# Substitutions in a minibinder against a Pseudomonas short-chain dehydrogenase

The surface covered by the binder was a helical face of a Pseudomonas short-chain dehydrogenase, where exposed hydrophobic side chains lay among charged and polar ones. The binder was a 67-residue minibinder with two helices.

Target sequence: MNGYIPLHSTATEHPVLLIDSSASLVDLLVCADRRVRAIHKLMNSLSCMTARTADESDLFQIADIASLLLSDGVALLDVAQGKALQG

Starting binder: MRELLLREYDRLLDRAEALRELVAALSTYKVSYNRLKRRGEADEEAREELRRAEERVAEAFRRVREA

The predicted pose of the binder on its target:
């Protein structure tokens, strides 16, 4: 099966980034984990530093970056859930 | 094996939900911060709104650390 599910994180008129829905459940979860883990580490580091160094505009820009990666991570989890329910 | 994958899915979902809340809290904080700048620091309602948003952000960070 050669199904592709578009990612809407780029907000482009034509989706450019796609999830290959034929990927194994394990591979989908690995990709989701990488994105969620990266944000998790970033936010944990940020929470240790916010009282002394973070500017409010930096926090907002970092939140925007986190939103992009998280959107992709959740999309991967949704595909994984759908694949698991089919089996 | 299926049970193992379902546990991993649940773990990732829990972490993603904590991060979603943090992102939402930061978005609310941004709105409150900009409103206070626009209205001026003497505006008691805007200051209280910002204080509540700061508390939500702090709680969201705690949840992320625990996830």
């Amino acid at each position: 099966m050669n199904g592709y599910i578009p990612l809407h994180s780029t907000a482009t008129e034509h989706p450019v980034l796609l999830i290959d829905s034929s990927a194994s459940l394990v591979d989908l979860l690995v990709c989701a984990d990488r994105r969620v883990r990266a944000i998790h580490k970033l936010m944990n580091s940020l929470s240790c530093m916010t009282a002394r160094t973070a500017d409010e505009s930096d926090l907002f820009q970092i939140a925007d970056i986190a939103s992009l990666l998280l959107s992709d991570g959740v999309a991967l989890l949704d595909v994984a859930q759908g694949k698991a329910l089919q089996g | 094996m299926r049970e193992l994958l379902l546990r991993e899915y649940d773990r990732l979902l829990d972490r993603a939900e904590a991060l979603r809340e943090l992102v939402a809290a930061l978005s609310t904080y941004k709105v409150s911060y900009n409103r206070l700048k626009r209205r001026g620091e003497a505006d008691e309602e805007a200051r209280e709104e910002l204080r509540r948003a700061e508390e939500r952000v702090a709680e969201a960070f705690r949840r992320v650390r625990e996830a």

The binder's first helix ran from target L25 and L29, across H40 and M43, to E56 and F60, while its second helix met H40, M43 and S47. A script chose the substitutions, and each mutant was made from the running best and compared with it. All structures and binding effects described here were computed, and confirming them would take experiments.

## L26G/F61Y

Binder L26 rested against target A63, and binder F61 against M43 and S47. Adding L26G/F61Y was predicted to make binding much weaker. The mutant could not be placed reliably on the target. Glycine removes a hydrophobic side chain and destabilizes helices, while tyrosine adds a hydroxyl that is costly to bury, so either could have been responsible.

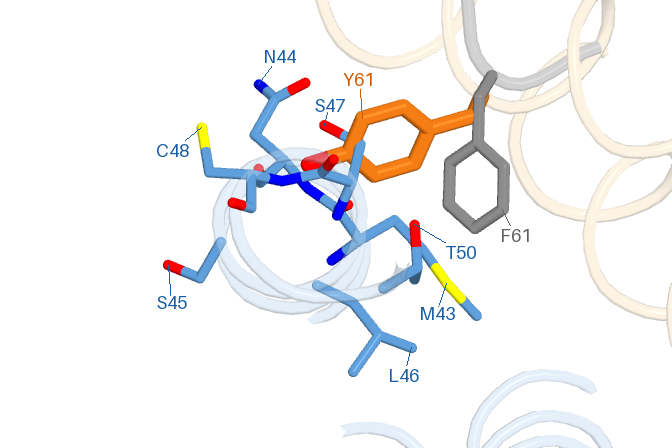
F61Y laid onto the earlier design's pose near target M43 and S47, with the old side chain gray, the new one orange and target residues blue. Only one of the repeated predictions is pictured each time, with dashes for its possible hydrogen bonds; the text follows the consensus of the predictions, so the two can differ.

## L5I/R65E

Binder L5 lay against target L25, V26 and L29, and binder R65 hydrogen-bonded to S47. Checked in silico, L5I/R65E looked like a downgrade. No dependable bound structure emerged. Isoleucine may have fitted the hydrophobic patch poorly, or the shorter, acidic glutamate may have failed to replace arginine at S47.

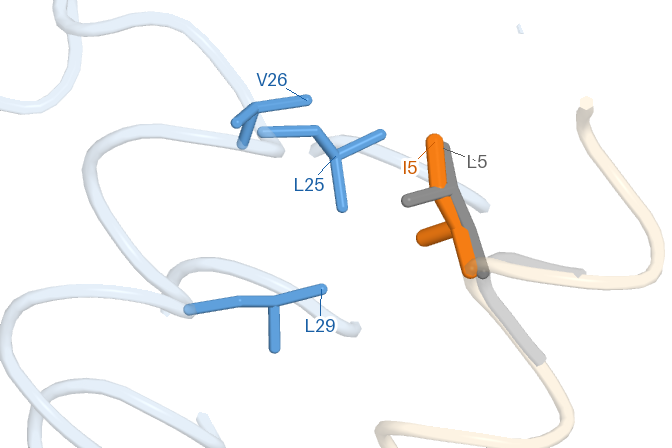
L5I beside target L25, V26 and L29.

## L26I/K30E

Binder L26 contacted target A63, and binder K30 lay along F60. With L26I/K30E in the binder, predicted affinity rose. I26 kept A63 and also reached L59, while E30 still lay against F60. The broader hydrophobic contact at position 26 was a plausible cause, although the charge reversal at position 30 may also have contributed. This mutant became the running best.

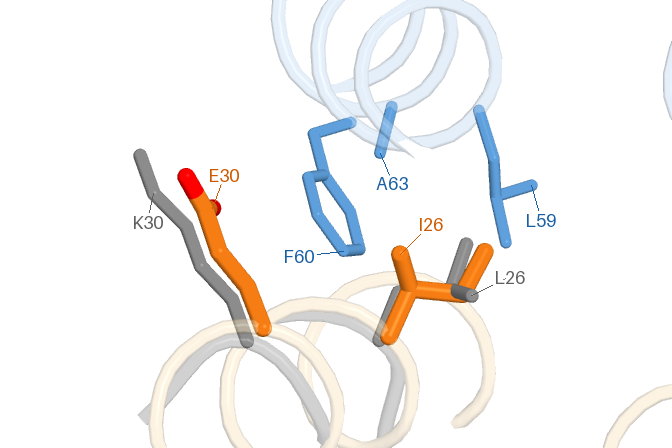
L26I and K30E with target L59, F60 and A63.

## L12F/L19F

Binder L12 sat against target D33 and L77, and binder L19 nestled among I39, H40, M43 and L70. The computation flagged L12F/L19F for a steep fall in affinity. The complex had no well-defined arrangement. Both substitutions preserved hydrophobicity, which suggested that a rigid aromatic ring was too bulky for at least one site.

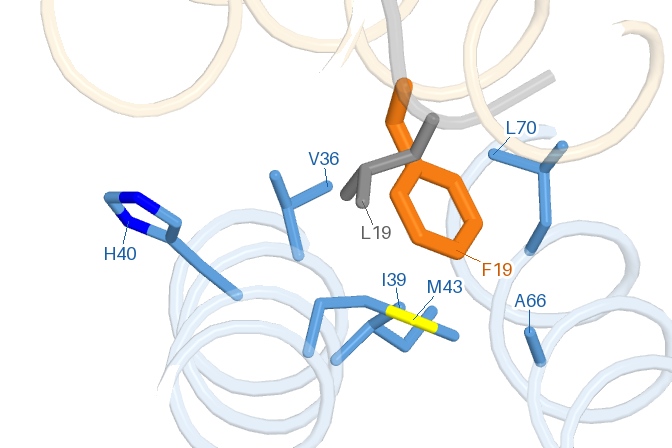
L19F among target I39, H40, M43 and L70.

## Y9F

Binder Y9 contacted target L29, L77 and Q81. Taken alone, Y9F was expected to bind less tightly than the running best. F9 retained L77 and Q81 but lost L29, and a hydrogen bond from binder R2 to the backbone of target A84 disappeared. The hydroxyl may have helped position this end of the helix, though it had no evident hydrogen bond to the target.

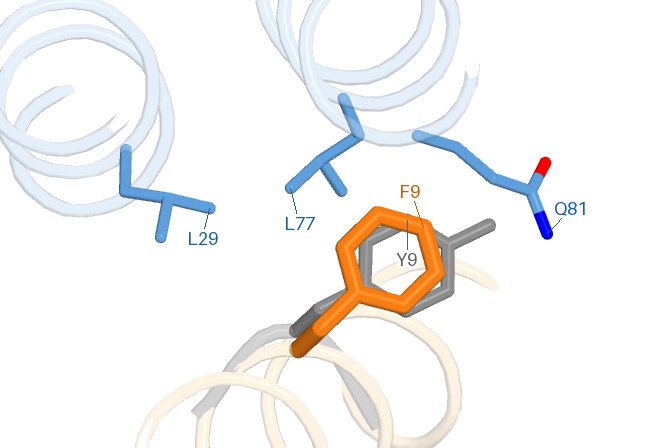
Y9F with target L29, L77 and Q81.

## E30W

Binder E30 lay against target F60. Introducing E30W was predicted to weaken binding greatly. The modelling did not settle on a bound position. Tryptophan might stack with phenylalanine in principle, but this site had accommodated the flexible chains of lysine and glutamate and perhaps lacked room for an indole.

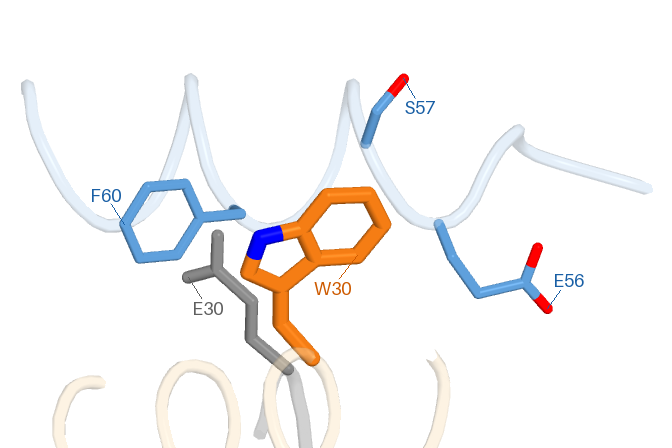
E30W near target E56, S57 and F60.

## L12R

Binder L12 lay between target D33 and L77. In silico, L12R looked like a severe downgrade. No trustworthy complex was obtained. Although arginine could conceivably pair with D33, its long, charged side chain probably fitted badly beside the hydrophobic L77 and V36.

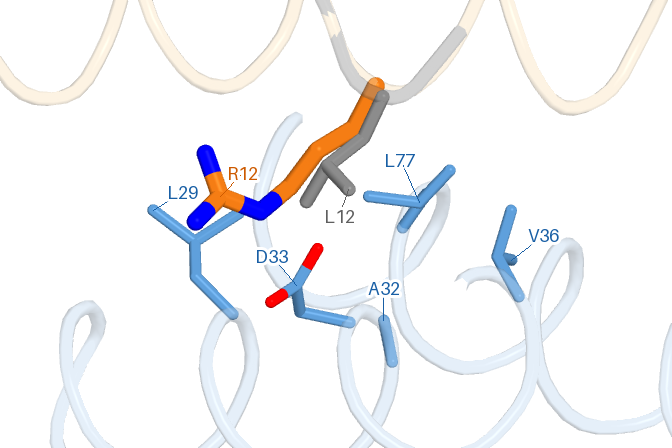
L12R among target L29, D33, V36 and L77.

## A67V

Binder A67, the C-terminal residue, lay just beyond the second helix and only grazed target H40. When A67V was put into the binder, predicted affinity rose sharply. V67 made similarly slight contact with H40, so the contacts did not explain the gain. The substitution joined L26I/K30E in the running best.

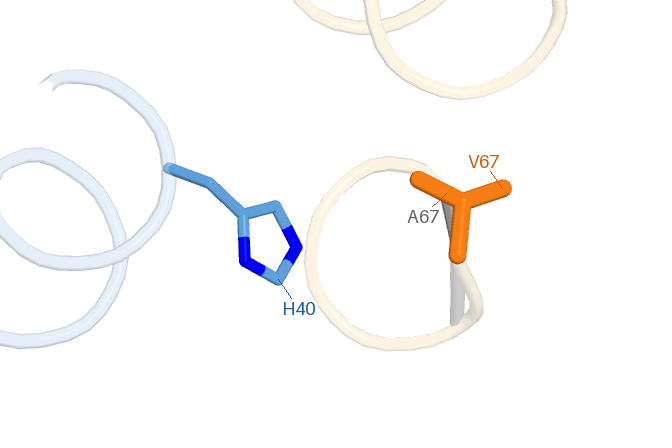
A67V beside target H40.

## R15S

Binder R15 stretched across target V36 and H40. R15S was flagged for a large drop in computed affinity. S15 formed a hydrogen bond to H40, and binder L12 gained contact with V36. These additions apparently could not replace the surface covered by the long arginine side chain.

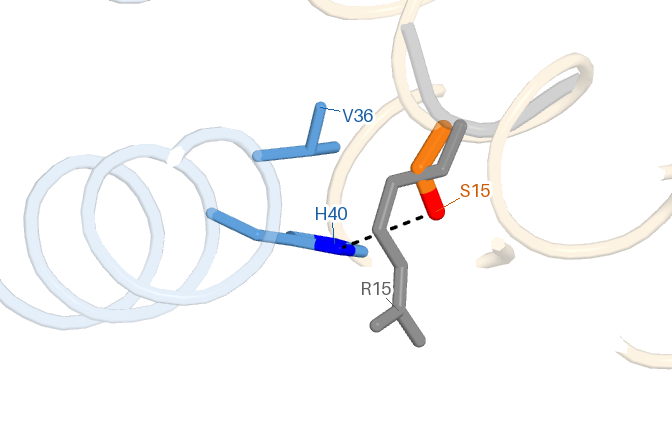
R15S with target V36 and H40.

## Y9A/Y29Q

Binder Y9 contacted target L29, L77 and Q81. Binder Y29 hydrogen-bonded to E56 and lay against E56, L59 and F60. The Y9A/Y29Q mutant was expected to bind far less tightly than the running best. Its position on the target was uncertain, plausibly because an aromatic contact had been removed near each end of the interface.

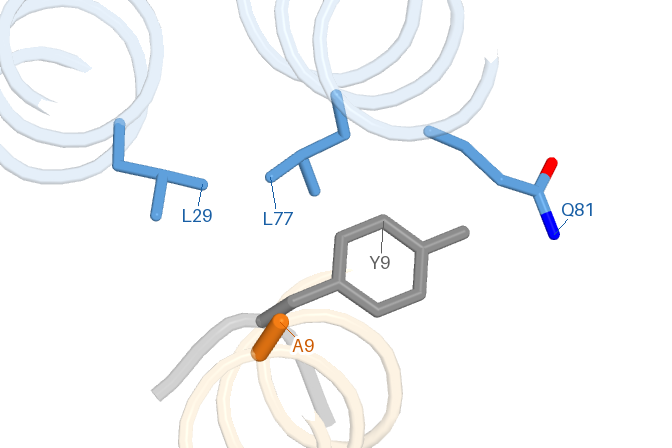
Y9A laid onto the earlier design's pose, near target L29, L77 and Q81.

## Y9A

Here only binder Y9, with its contacts to target L29, L77 and Q81, was replaced. Adding Y9A was predicted to make binding much weaker. A9 scarcely reached those residues, and the salt bridge from binder R11 to target D33 was lost. Binder R2 and L6 gained contacts with target G87 and A84, respectively, but a methyl group probably left too much of the tyrosine's space empty.

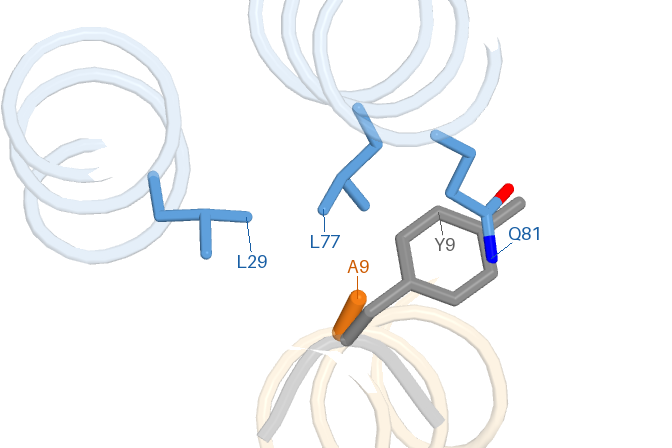
Y9A with target L29, L77 and Q81.

## Y9A/L13V

This mutant altered binder Y9, at target L29, L77 and Q81, together with binder L13, which only brushed L77. Checked computationally, Y9A/L13V looked like a downgrade. A9 made faint contact with L29 and L77, and V13 with L77 and Q81. The loss was milder than with Y9A alone, so valine may have compensated in part, though such light contacts offered little explanation.

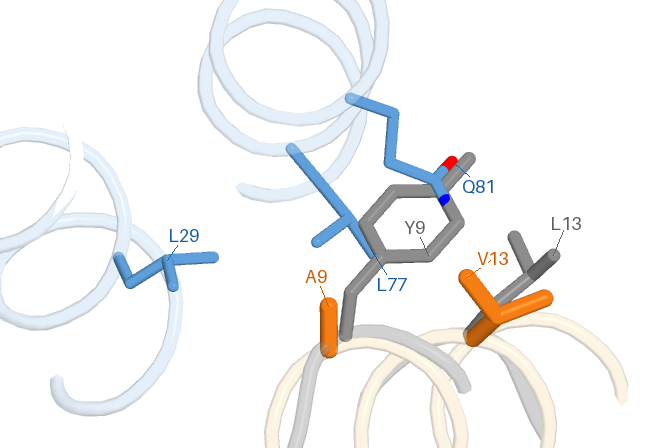
Y9A and L13V near target L29, L77 and Q81.

## Y29Q

Binder Y29 supplied a hydrogen bond to target E56 and a ring against L59 and F60. With Y29Q alone, predicted affinity fell steeply. Q29 retained only F60. Far along the helix, binder L5 lost target V26, binder Y9 lost L29, and binder E8 moved away from the like-charged D33. The tyrosine therefore seemed to help seat the whole helix.

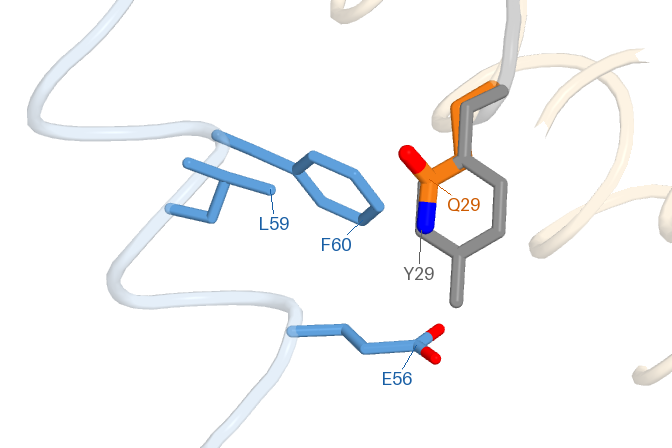
Y29Q with target E56, L59 and F60.

## Y9F revisited

Binder Y9, still against target L29, L77 and Q81, was again changed to phenylalanine, now with V67 present. The computation flagged Y9F for lower affinity. This time F9 kept all its neighbours, but binder L5 lost target L25 and V26, and the salt bridge from binder R11 to D33 broke. In both backgrounds, removing the hydroxyl appeared to unsettle the binder's N-terminal region.

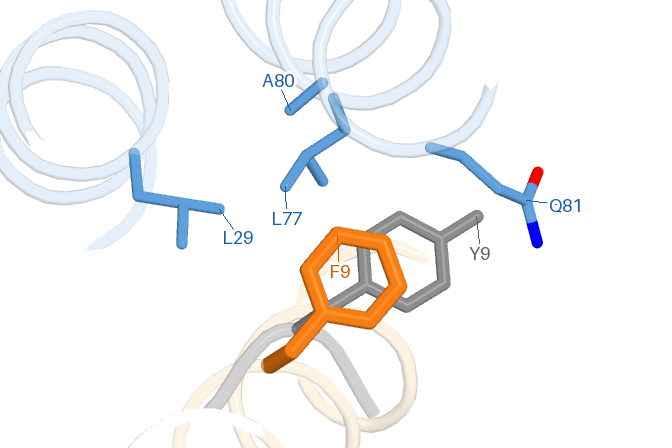
Y9F among target L29, L77, A80 and Q81.

## Y29R/V64Q

Binder Y29 engaged target E56, L59 and F60, and binder V64 formed a backbone hydrogen bond to H40. Taken as a pair, Y29R/V64Q was expected to bind far less tightly than the running best. No convincing binding mode was found. Arginine might have paired with E56 but, like glutamine, lacked the aromatic ring. A contribution from V64Q could not be excluded.

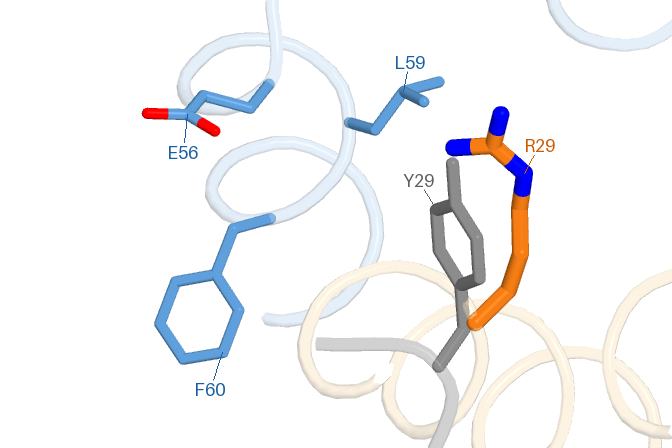
Y29R near target E56, L59 and F60.

## R20F/V23A

Binder R20 lay against target V74, and binder V23 against S67. Adding R20F/V23A was predicted to weaken binding substantially. The binder's placement was left unresolved. Phenylalanine may have crowded the surface near V74, or alanine may have left a gap over S67, but the effects could not be separated.

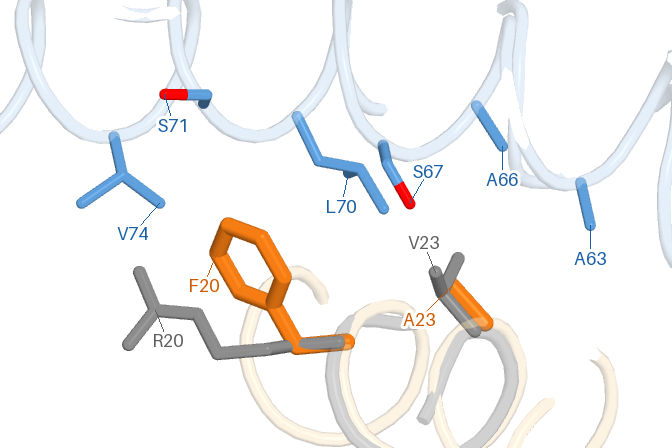
R20F and V23A near target S67, L70 and V74.

## L12T/E54R

Binder L12 contacted target D33 and L77, whereas binder E54 had no consistent partner on the target. In silico, L12T/E54R looked like an upgrade. T12 lay against V36 and L77, and R54 formed a salt bridge with target E56. Binder L13 and A16 gained contacts with L77 and V36, respectively, while binder R11 lost its salt bridge to D33 and binder R15 left V36.

The smaller threonine may have let the helix settle closer, and arginine offered a complementary charge to E56. Neither was tested alone, and both passed into the running best.

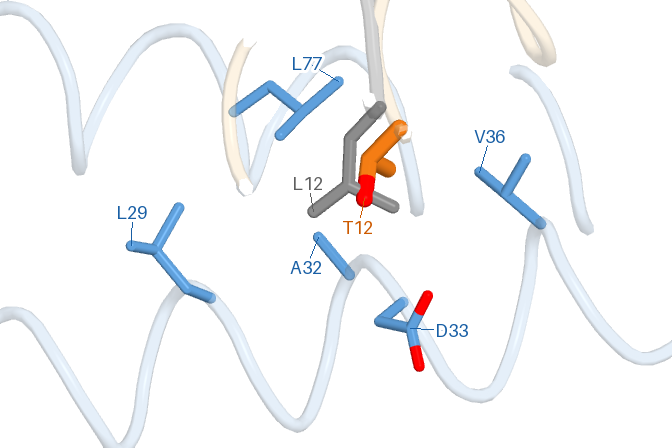
L12T among target L29, D33, V36 and L77.

## The resulting design

The best design overall carried L12T/L26I/K30E/E54R/A67V. It was predicted to bind far better than the starting binder, and its interface was modelled with confidence.

Final binder: MRELLLREYDRTLDRAEALRELVAAISTYEVSYNRLKRRGEADEEAREELRRARERVAEAFRRVREV

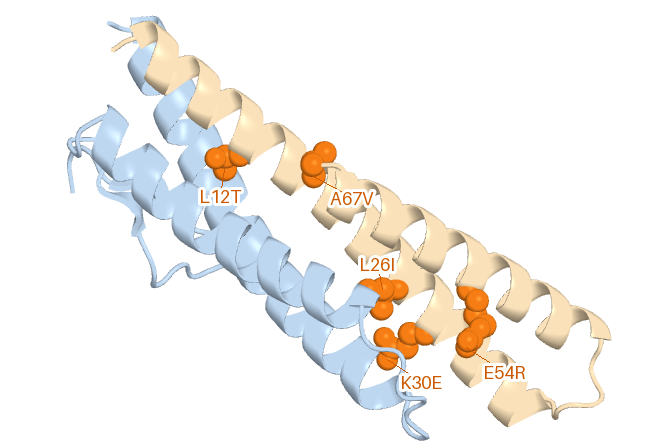
The final complex, with the target pale blue, the binder pale orange and side chains that differ from the start shown as orange spheres.

## What this target wants from a binder

The predictions favored a long helix held by a tyrosine near each end of the interface. Binder Y9 covered target L29, L77 and Q81, where both phenylalanine and alanine fared worse. Binder Y29 combined a ring against L59 and F60 with a hydrogen bond to E56, and glutamine could not replace it. Between them, the long side chain of binder R15 was preferred to serine beside target H40.

Aliphatic side chains suited the hydrophobic stretches, with binder L5 at target L25, V26 and L29, binder L19 among I39, H40, M43 and L70, and binder I26 at L59, F60 and A63. On the second helix, F61 covered target M43 and S47, while V64 and R65 hydrogen-bonded to H40 and S47. These positions, like R20 and V23, were changed only in pairs, so their individual requirements remained uncertain.

The favored design also had a compact residue at binder position 12, glutamate at 30 and a positive charge at 54 facing target E56, each introduced alongside another substitution. Valine at 67 gave a large predicted gain alone, without a clear structural cause. The predictions argued against arginine at 12, tryptophan at 30, shortening R15 and replacing either of these tyrosines, and more tentatively against aromatic bulk at 12, 19 and 20.